Designing a nanobody against a DUF2325 protein

How can one binder cover exposed aromatic rings while also satisfying the polar and charged groups around them? That is the problem posed by this site on a DUF2325 domain-containing protein from Eubacteriales. All structures and binding effects here are computed predictions, with no experimental measurements behind them.

Target sequence: MKKAIAAKRITIVGGNENWVKKLRQEFPNWKFVSASVSSTVDNMSILKAERVILFTDTLGHSNYYKFMQTIQSHHIPFSFLHGVNIERNIIQIYDDIFEKR

Starting nanobody (VHH) sequence: QVQLQESGGGLVQAGGSLRLSCAASGTILSIYDMGWYRQAPGKQREWVAGILRNGFTMYADFVKGRFTISRDNAKNTVFLQMNSLKPEDTAVYYCNRLQSRRDLPGGPWGKGTQVTVSS

Folding the sequences together gives this model.
């Protein structure tokens, strides 16, 4: 499971600092982008992604609507991830990447 | 079988208001992140607004505070309140999940509801 997704070009937007730190350790080749209102949008990480995953736990402090404009206008695959359980999040990310229902 | 039914469109003068509805059967909308999209003749479908399952809302830049997306989970319905309408808002409006897939972008679409804004 983890090996199957580790090599995919995944961009993570936002997320809780604690479990994002765990994801960085598990998936060092993924891109992690801040969703804060003060952050510059990294269009290259979005445009090169095979999938963009947007975490909802930080949405009240972010300008992720700018990410959505780029994602939608370039038809980049995306999904929102809800929850803070790291193991459940990895399973959901796997399902999203392989587009399982 | 999941079905989405858009309604509430019509002909309105510039500056007017409309309230669009998106009702679903065959599923419970509250477990999805939902959005409104629009498509004018000869243009690509574009994202208008979104509402996440946790209640957070977001809007495309061109909305500029004129539209409000909302959800009534008891009615299994998502709404788009459109105020201060302009002729450039003329389009067919669609609701769908805020999700895209590589092989099925945006998923299945309903018939939409026509909004026509005259000067």
């Amino acid at each position: 499971m983890k090996k199957a997704i580790a090599a995919k070009r995944i961009t993570i937007v936002g997320g809780n600092e604690n479990w994002v730190k765990k994801l960085r350790q598990e998936f060092p080749n993924w891109k992690f982008v801040s969703a804060s209102v003060s952050s510059t949008v990294d269009n290259m990480s979005i445009l090169k992604a095979e999938r963009v995953i947007l975490f909802t736990d930080t949405l009240g402090h972010s300008n992720y609507y700018k990410f959505m404009q780029t994602i939608q206008s370039h038809h980049i695959p995306f999904s929102f991830l809800h929850g803070v359980n790291i193991e459940r999040n990895i399973i959901q990310i796997y399902d999203d990447i392989f587009e399982k229902r | 079988q999941v079905q989405l039914q858009e309604s509430g469109g019509g002909l309105v003068q510039a500056g007017g208001s409309l309230r669009l509805s998106c009702a679903a059967s065959g599923t419970i909308l509250s477990i999805y992140d939902m959005g409104w999209y629009r498509q004018a003749p000869g243009k690509q479908r574009e994202w208008v607004a979104g509402i996440l399952r946790n209640g957070f809302t977001m809007y495309a830049d061109f909305v500029k505070g004129r539209f409000t997306i909302s959800r009534d989970n008891a009615k299994n319905t998502v709404f788009l309140q459109m105020n201060s309408l302009k002729p450039e808002d003329t389009a067919v409006y669609y609701c769908n999940r805020l999700q895209s897939r590589r092989d099925l972008p945006g998923g299945p679409w309903g018939k939409g509801t026509q909004v026509t804004v005259s000067s």

Residues are numbered sequentially along each chain, not by an antibody scheme, and CDR1 to CDR3 are the nanobody's variable loops. Every change is in the binder. Each design is built from and compared with the parent sequence, meaning the best so far, and its changes are carried forward only if it improves on that parent.

1. Q: What does p.Asp33Glu + p.Asp103Leu do? A: It brings a large predicted loss. In the parent, CDR1 Asp33 lies against target Phe80 and His82 and hydrogen-bonds to the histidine, a fit that the longer glutamate may upset. Leucine at CDR3 position 103 removes a negative charge near target Glu99, yet the pair still fares badly. The design has no reliable binding geometry, so the cause remains open.

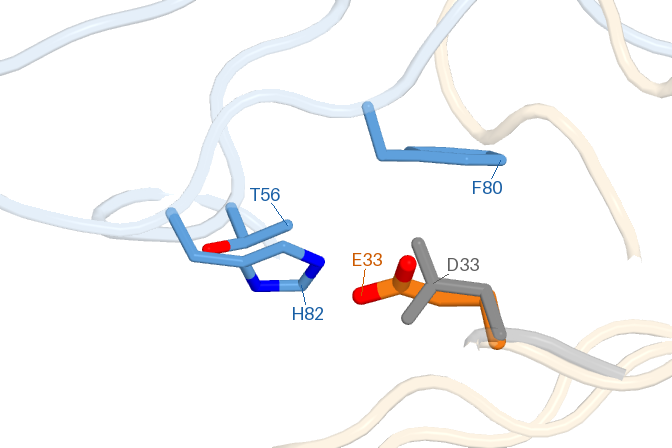
The p.Asp33Glu change, overlaid on the parent's pose, with the old side chain in gray, the new one in orange and target Thr56, Phe80 and His82 in blue. These views use one predicted model apiece and draw its polar contacts as dashes; the text counts only contacts that most of the models share.

2. Q: How does p.Asp33Asn + p.Gln99Tyr fare? A: Predicted affinity decreases. Asparagine keeps the size of Asp33 but drops its charge, which may weaken the hydrogen bond to target His82. CDR3 Gln99 only grazes target Phe78, and the modelled complex is too uncertain to show where a tyrosine would go.

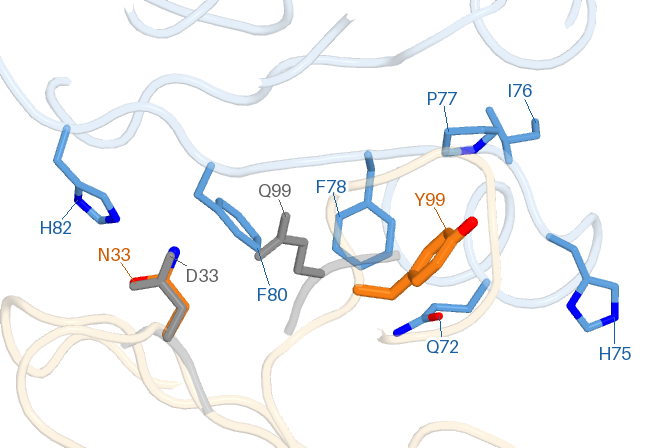
The changes p.Asp33Asn + p.Gln99Tyr, overlaid on the parent's pose near target Phe78, Phe80 and His82.

3. Q: What follows from p.Ser100Trp + p.Arg102Asn in CDR3? A: The pair is predicted to be damaging. Binder Ser100 hydrogen-bonds to target Arg51 and the backbones of Ile76 and Phe78, while binder Arg102 rests on target Pro77. Tryptophan may be too bulky for such a close approach, although no dependable pose confirms this.

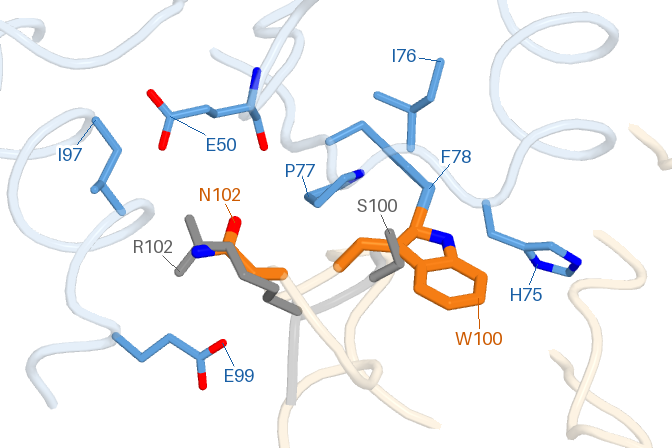
The changes p.Ser100Trp + p.Arg102Asn with target Ile76, Pro77, Phe78 and Glu99.

4. Q: What about p.Leu52Asn + p.Leu98Met + p.Arg102Ser? A: This design is less likely to bind, by the model. CDR2 Leu52 and CDR3 Leu98 both cover target Phe80 in the parent. A polar amide at 52 plausibly suits that ring less well, and serine at 102 offers target Pro77 less surface. The new contacts cannot be assigned with confidence.

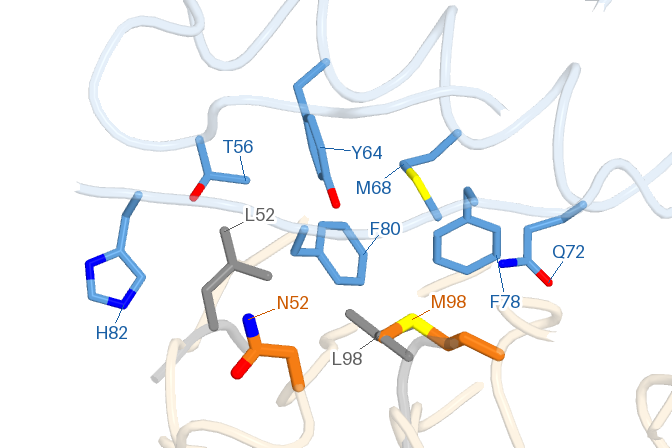
The changes p.Leu52Asn + p.Leu98Met with target Thr56, Phe78 and Phe80.

5. Q: What is the effect of p.Asn54Thr + p.Thr57Ile + p.Leu98Tyr? A: Predicted affinity decreases sharply. In CDR2, Asn54 only brushes the target and Thr57 makes no consistent contact. Suspicion therefore falls on position 98, where tyrosine may crowd target Phe80, but the change is not isolated and the binder's placement is unresolved.

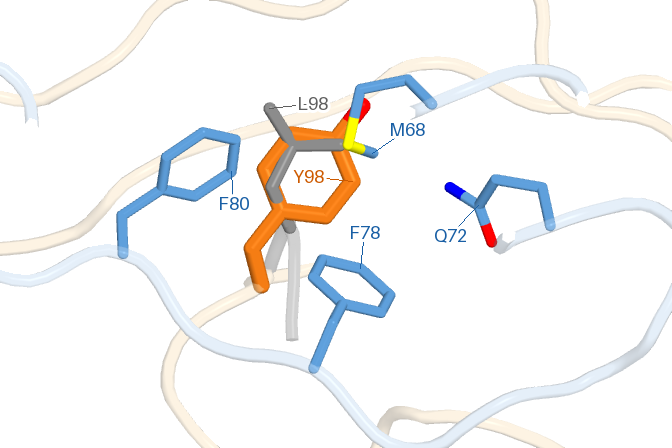
The p.Leu98Tyr change, overlaid on the parent's pose near target Met68, Phe78 and Phe80.

6. Q: How does p.Arg53Ser + p.Gln99Tyr compare with the parent? A: It is expected to reduce affinity. CDR2 Arg53 lies along target His82 and hydrogen-bonds to it, a reach that serine probably lacks, while tyrosine adds bulk near target Phe78. Without a trustworthy pose, either change could be responsible.

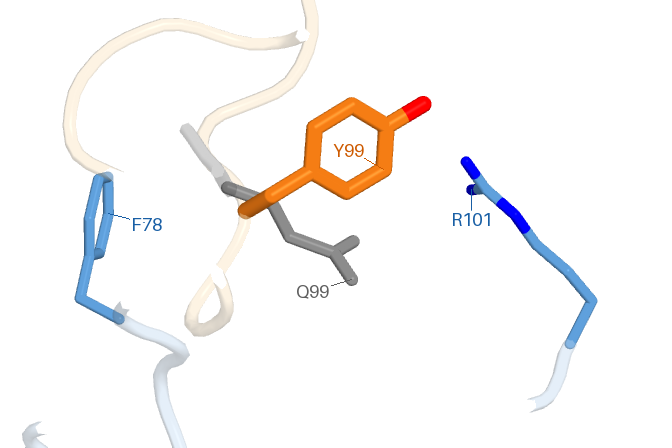
The p.Gln99Tyr change, overlaid on the parent's pose near target Phe78 and Arg101.

7. Q: What happens with p.Arg53Ser + p.Met58Pro + p.Arg102Ala? A: There is a large predicted gain, and this design becomes the parent sequence. CDR2 Pro58 keeps methionine's contacts with target Tyr64 and Phe80. Ser53 only skims target His82, and Ala102 lies against target Glu99, whereas the arginine rested on Pro77.

The whole binder also shifts. Its framework Trp47 now meets target Phe78 and Phe80, and its Leu52 reaches His82, while its Asp33, Leu52 and Leu98 leave Phe80. Smaller side chains and a rigid proline may permit this new seating, but no single change can claim the credit.

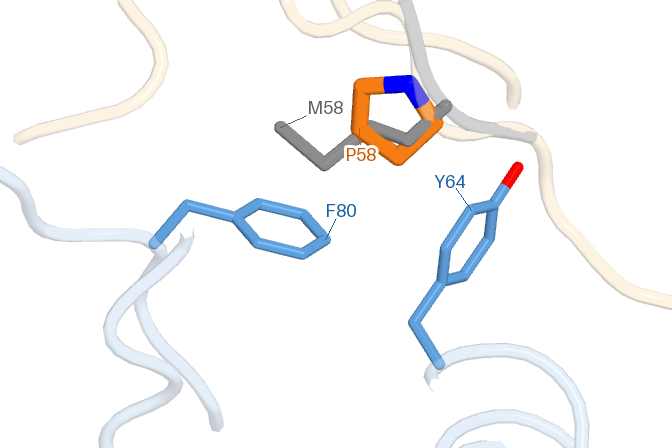
The p.Met58Pro change beside target Tyr64 and Phe80, with the old binder overlaid on the new pose.

8. Q: What does p.Leu52Ala + p.Phe56Tyr + p.Gln99Glu do? A: It is predicted to be severely damaging. In the parent, Leu52 touches target Thr56 and His82, CDR2 Phe56 touches target Thr56 and Tyr64, and Gln99 hydrogen-bonds to the target's Phe80 backbone. Alanine removes nonpolar surface, tyrosine adds a hydroxyl, and glutamate replaces a hydrogen-bond donor with a charge. Any of these might matter, as no clear pose emerges.

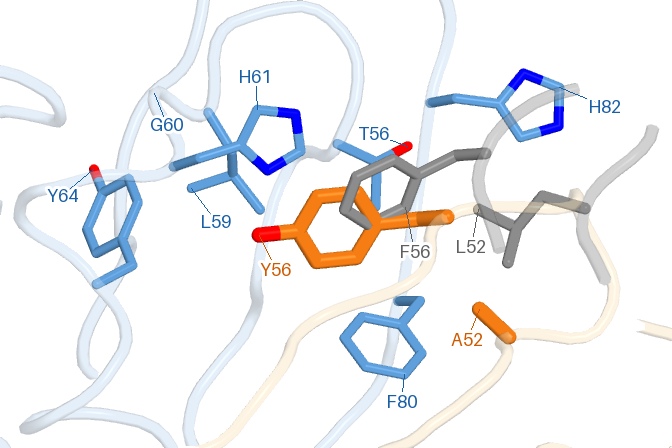
The changes p.Leu52Ala + p.Phe56Tyr with target Thr56, Tyr64 and His82.

9. Q: How does p.Leu52Ile + p.Pro58Leu fare? A: Predicted affinity decreases greatly. Ile52 keeps target Thr56 but trades His82 for Leu59, and Leu58 keeps target Phe80 but loses Tyr64. The binder moves, and its Asn54 loses both a hydrogen bond to target Asp57 and contact with His82. Since both replacements are hydrophobic, shape appears to matter here as well as greasiness.

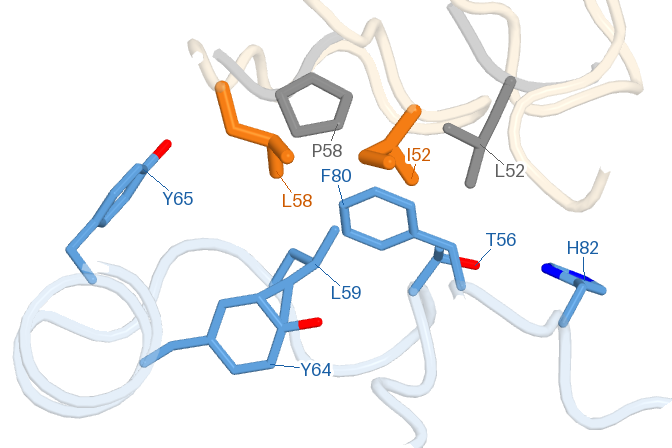
The changes p.Leu52Ile + p.Pro58Leu with target Thr56, Leu59, Tyr64, Phe80 and His82.

10. Q: What comes of p.Gln99Tyr + p.Ala102Arg? A: The result is a large predicted loss. Tyr99 gives up glutamine's hydrogen bond to the target's Phe80 backbone and its contact with Gln92, merely brushing target Arg101. Binder Arg102 finds no lasting partner, although alanine there touches target Glu99. A nearby opposite charge evidently does not guarantee a salt bridge.

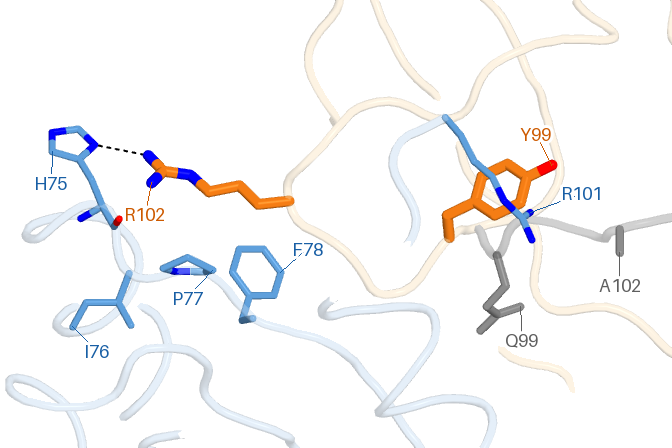
The changes p.Gln99Tyr + p.Ala102Arg near target Pro77, Phe78 and Arg101, with the old binder overlaid on the new pose.

11. Q: What about p.Asp33Tyr + p.Phe56Ile? A: By the model, this design is much less likely to bind. Tyr33 still touches target His82 but makes no hydrogen bond to it. Ile56 loses phenylalanine's contact with target Tyr64 and only grazes Thr56, Leu59 and His61. Binder Leu52 and Asn54 also lose their links to target His82 and Asp57, respectively, suggesting that these neighbouring contacts depend on one another.

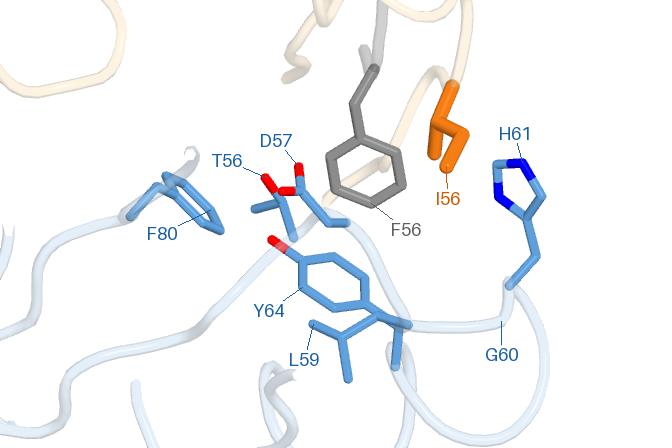
The p.Phe56Ile change with target Thr56, Leu59, His61 and Tyr64.

12. Q: What is the effect of p.Thr57Ile + p.Pro58Phe + p.Gln99Phe? A: It is expected to reduce affinity substantially. Binder Thr57 has only marginal contact, but Pro58 sits against target Tyr64 and Phe80, where another ring may not fit. The Phe99 side chain cannot hydrogen-bond as glutamine does. These are inferences from the parent, since the new complex is poorly defined.

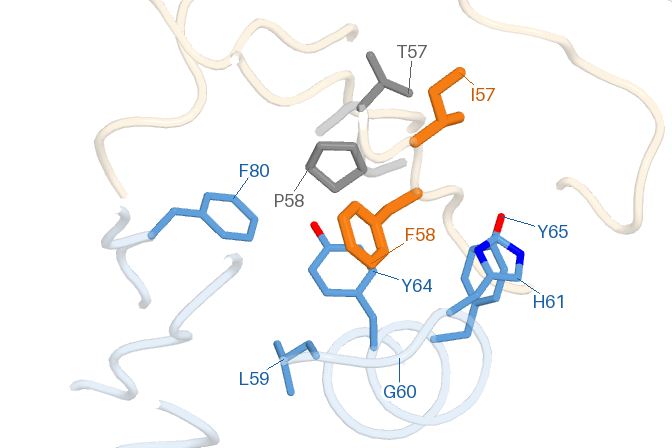
The changes p.Thr57Ile + p.Pro58Phe with target Tyr64, Tyr65 and Phe80.

13. Q: What happens with p.Gln99Phe + p.Ser100Thr + p.Ala102Arg? A: Predicted affinity decreases. Phe99 lies against target Gln92 and Asp96 but lacks the bond to Phe80. Thr100 loses serine's hydrogen bonds to target Gln92, Asp96 and Glu99, and Arg102 again has no stable partner. New contacts from binder Leu52 to target Phe80 and from Ser53 to His82 apparently do not compensate.

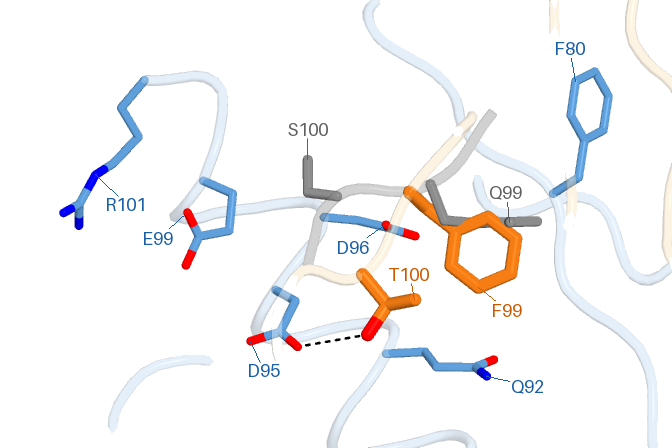
The changes p.Gln99Phe + p.Ser100Thr with target Phe80, Gln92, Asp96 and Glu99.

14. Q: How does p.Pro58Met + p.Ala102Pro + p.Gly107Glu compare? A: It gives a large predicted loss. Methionine's return beside target Tyr64 and Phe80 may undo a close fit. However, proline at 102 and the loss of Gly107, which has no regular target contact, could also restrict the shape of CDR3. The pose is too uncertain to separate these explanations.

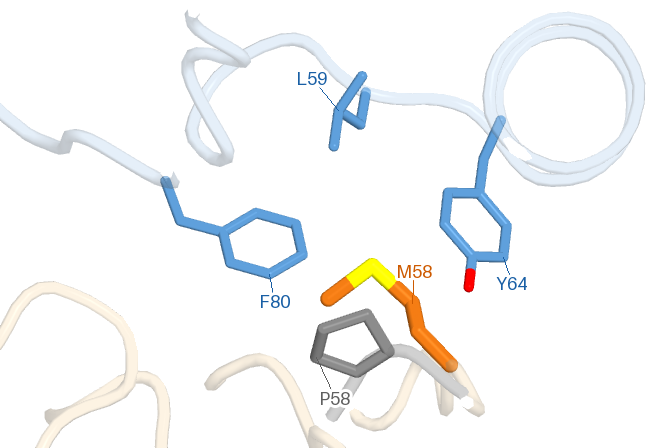
The p.Pro58Met change with target Leu59, Tyr64 and Phe80.

15. Q: What does p.Leu98Arg + p.Ala102Thr do? A: The pair is predicted to be damaging. The backbone hydrogen bond from binder Leu98 to target Arg101 disappears, and Arg98 only skims target Ser79 and Phe80. Residue 102 moves from target Glu99 to Phe78 and Phe80. Elsewhere, the binder gains contacts with target Phe80 and Tyr65 and loses one with Gln69, a mixed exchange that does not clearly explain the outcome.

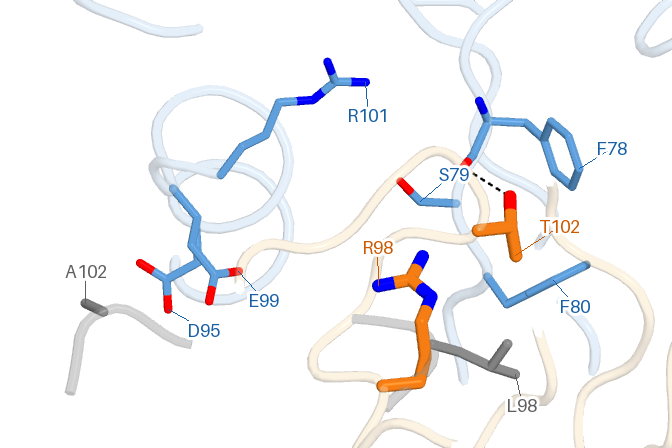
The changes p.Leu98Arg + p.Ala102Thr with target Phe78, Ser79, Phe80, Glu99 and Arg101.

16. Q: What follows from p.Leu52Asn + p.Pro105His? A: Predicted affinity decreases steeply. Asn52 hydrogen-bonds to target Thr56 but gives up leucine's packing against Thr56 and His82, and binder Asn54 also leaves His82. In CDR3, His105 loses proline's faint touch on target Glu99. The new hydrogen bond seems a poor trade for nonpolar cover, though altered loop stiffness may contribute.

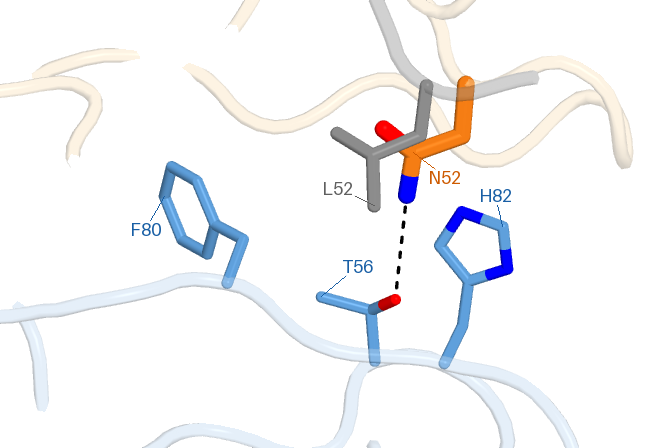
The p.Leu52Asn change with target Thr56, Phe80 and His82.

17. Q: What comes of p.Arg97Tyr + p.Ser100Asn + p.Gly106Trp? A: Binding is far less likely, by the model. All three parent residues hydrogen-bond through the CDR3 backbone: Arg97 to target Arg101, Ser100 to target Gln92 and Asp96, and Gly106 to target Lys100. The replacements may distort that backbone's path, but no convincing pose is available to check.

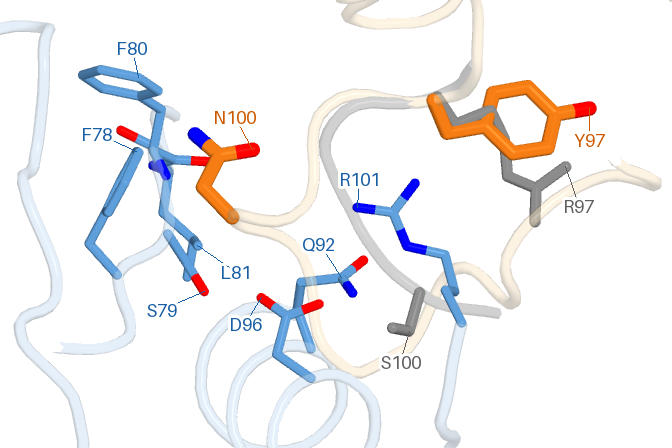
The changes p.Arg97Tyr + p.Ser100Asn, overlaid on the parent's pose near target Phe80, Gln92, Asp96 and Arg101.

18. Q: How does p.Ile28Thr + p.Leu104Ile fare? A: It is expected to enhance affinity, and both changes are kept. CDR1 position 28 makes no persistent target contact before or after. CDR3 Ile104 just reaches target Arg51 and Arg101, whereas leucine has no steady partner. These contacts do not explain the predicted gain, though an indirect effect on loop shape is possible.

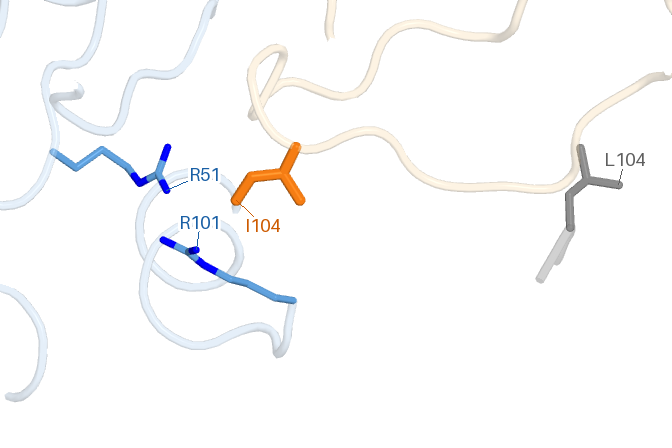
The p.Leu104Ile change near target Arg51 and Arg101, with the old binder overlaid on the new pose.

Design 18 is the best overall. It carries p.Ile28Thr + p.Arg53Ser + p.Met58Pro + p.Arg102Ala + p.Leu104Ile and shows a large predicted gain over the start, with an interface modelled at moderate confidence.

Final sequence: QVQLQESGGGLVQAGGSLRLSCAASGTTLSIYDMGWYRQAPGKQREWVAGILSNGFTPYADFVKGRFTISRDNAKNTVFLQMNSLKPEDTAVYYCNRLQSRADIPGGPWGKGTQVTVSS

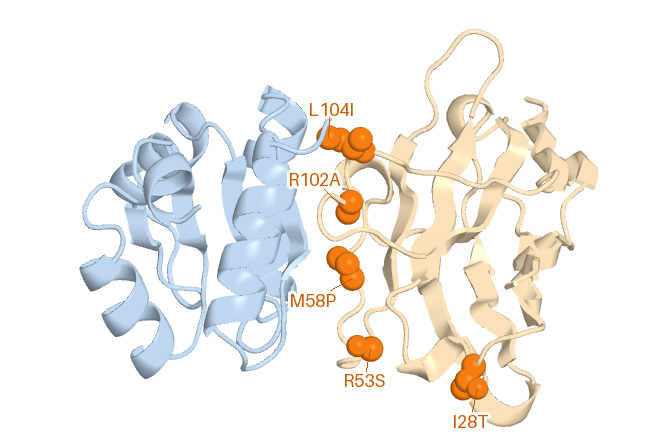
The whole final complex, with the target in pale blue, the binder in pale orange and side chains that differ from the start as orange spheres.

What does this target want from a binder? The predictions favor closely fitted nonpolar cover for its aromatic rings. Binder Trp47 covers target Phe78 and Phe80, compact Pro58 meets Tyr64 and Phe80, and aromatic Phe56 lies against Tyr64 and its neighbours. Around target His82, they favor a short hydrogen-bonding acid at binder position 33 and leucine at 52, with Asn54 bonding to target Thr56 and Asp57.

In CDR3, they favor small residues at 100 and 102. In the final model, binder Ser100 pairs with the backbone of target Phe80 and hydrogen-bonds to Gln92 and Asp96, while Ala102 rests on Phe80. Binder Arg101 bonds to the backbones of target Asp96 and Glu99, despite the nearby positive charge of target Arg51, which forms a salt bridge with binder Asp103.

The predictions disfavor larger side chains at binder positions 58, 100 and 102, and replacement of Asp33, Leu52, Phe56, Leu98 or Gln99, even by close chemical relatives. Because every design combines changes, these preferences are inferred from recurring patterns and are not established one position at a time.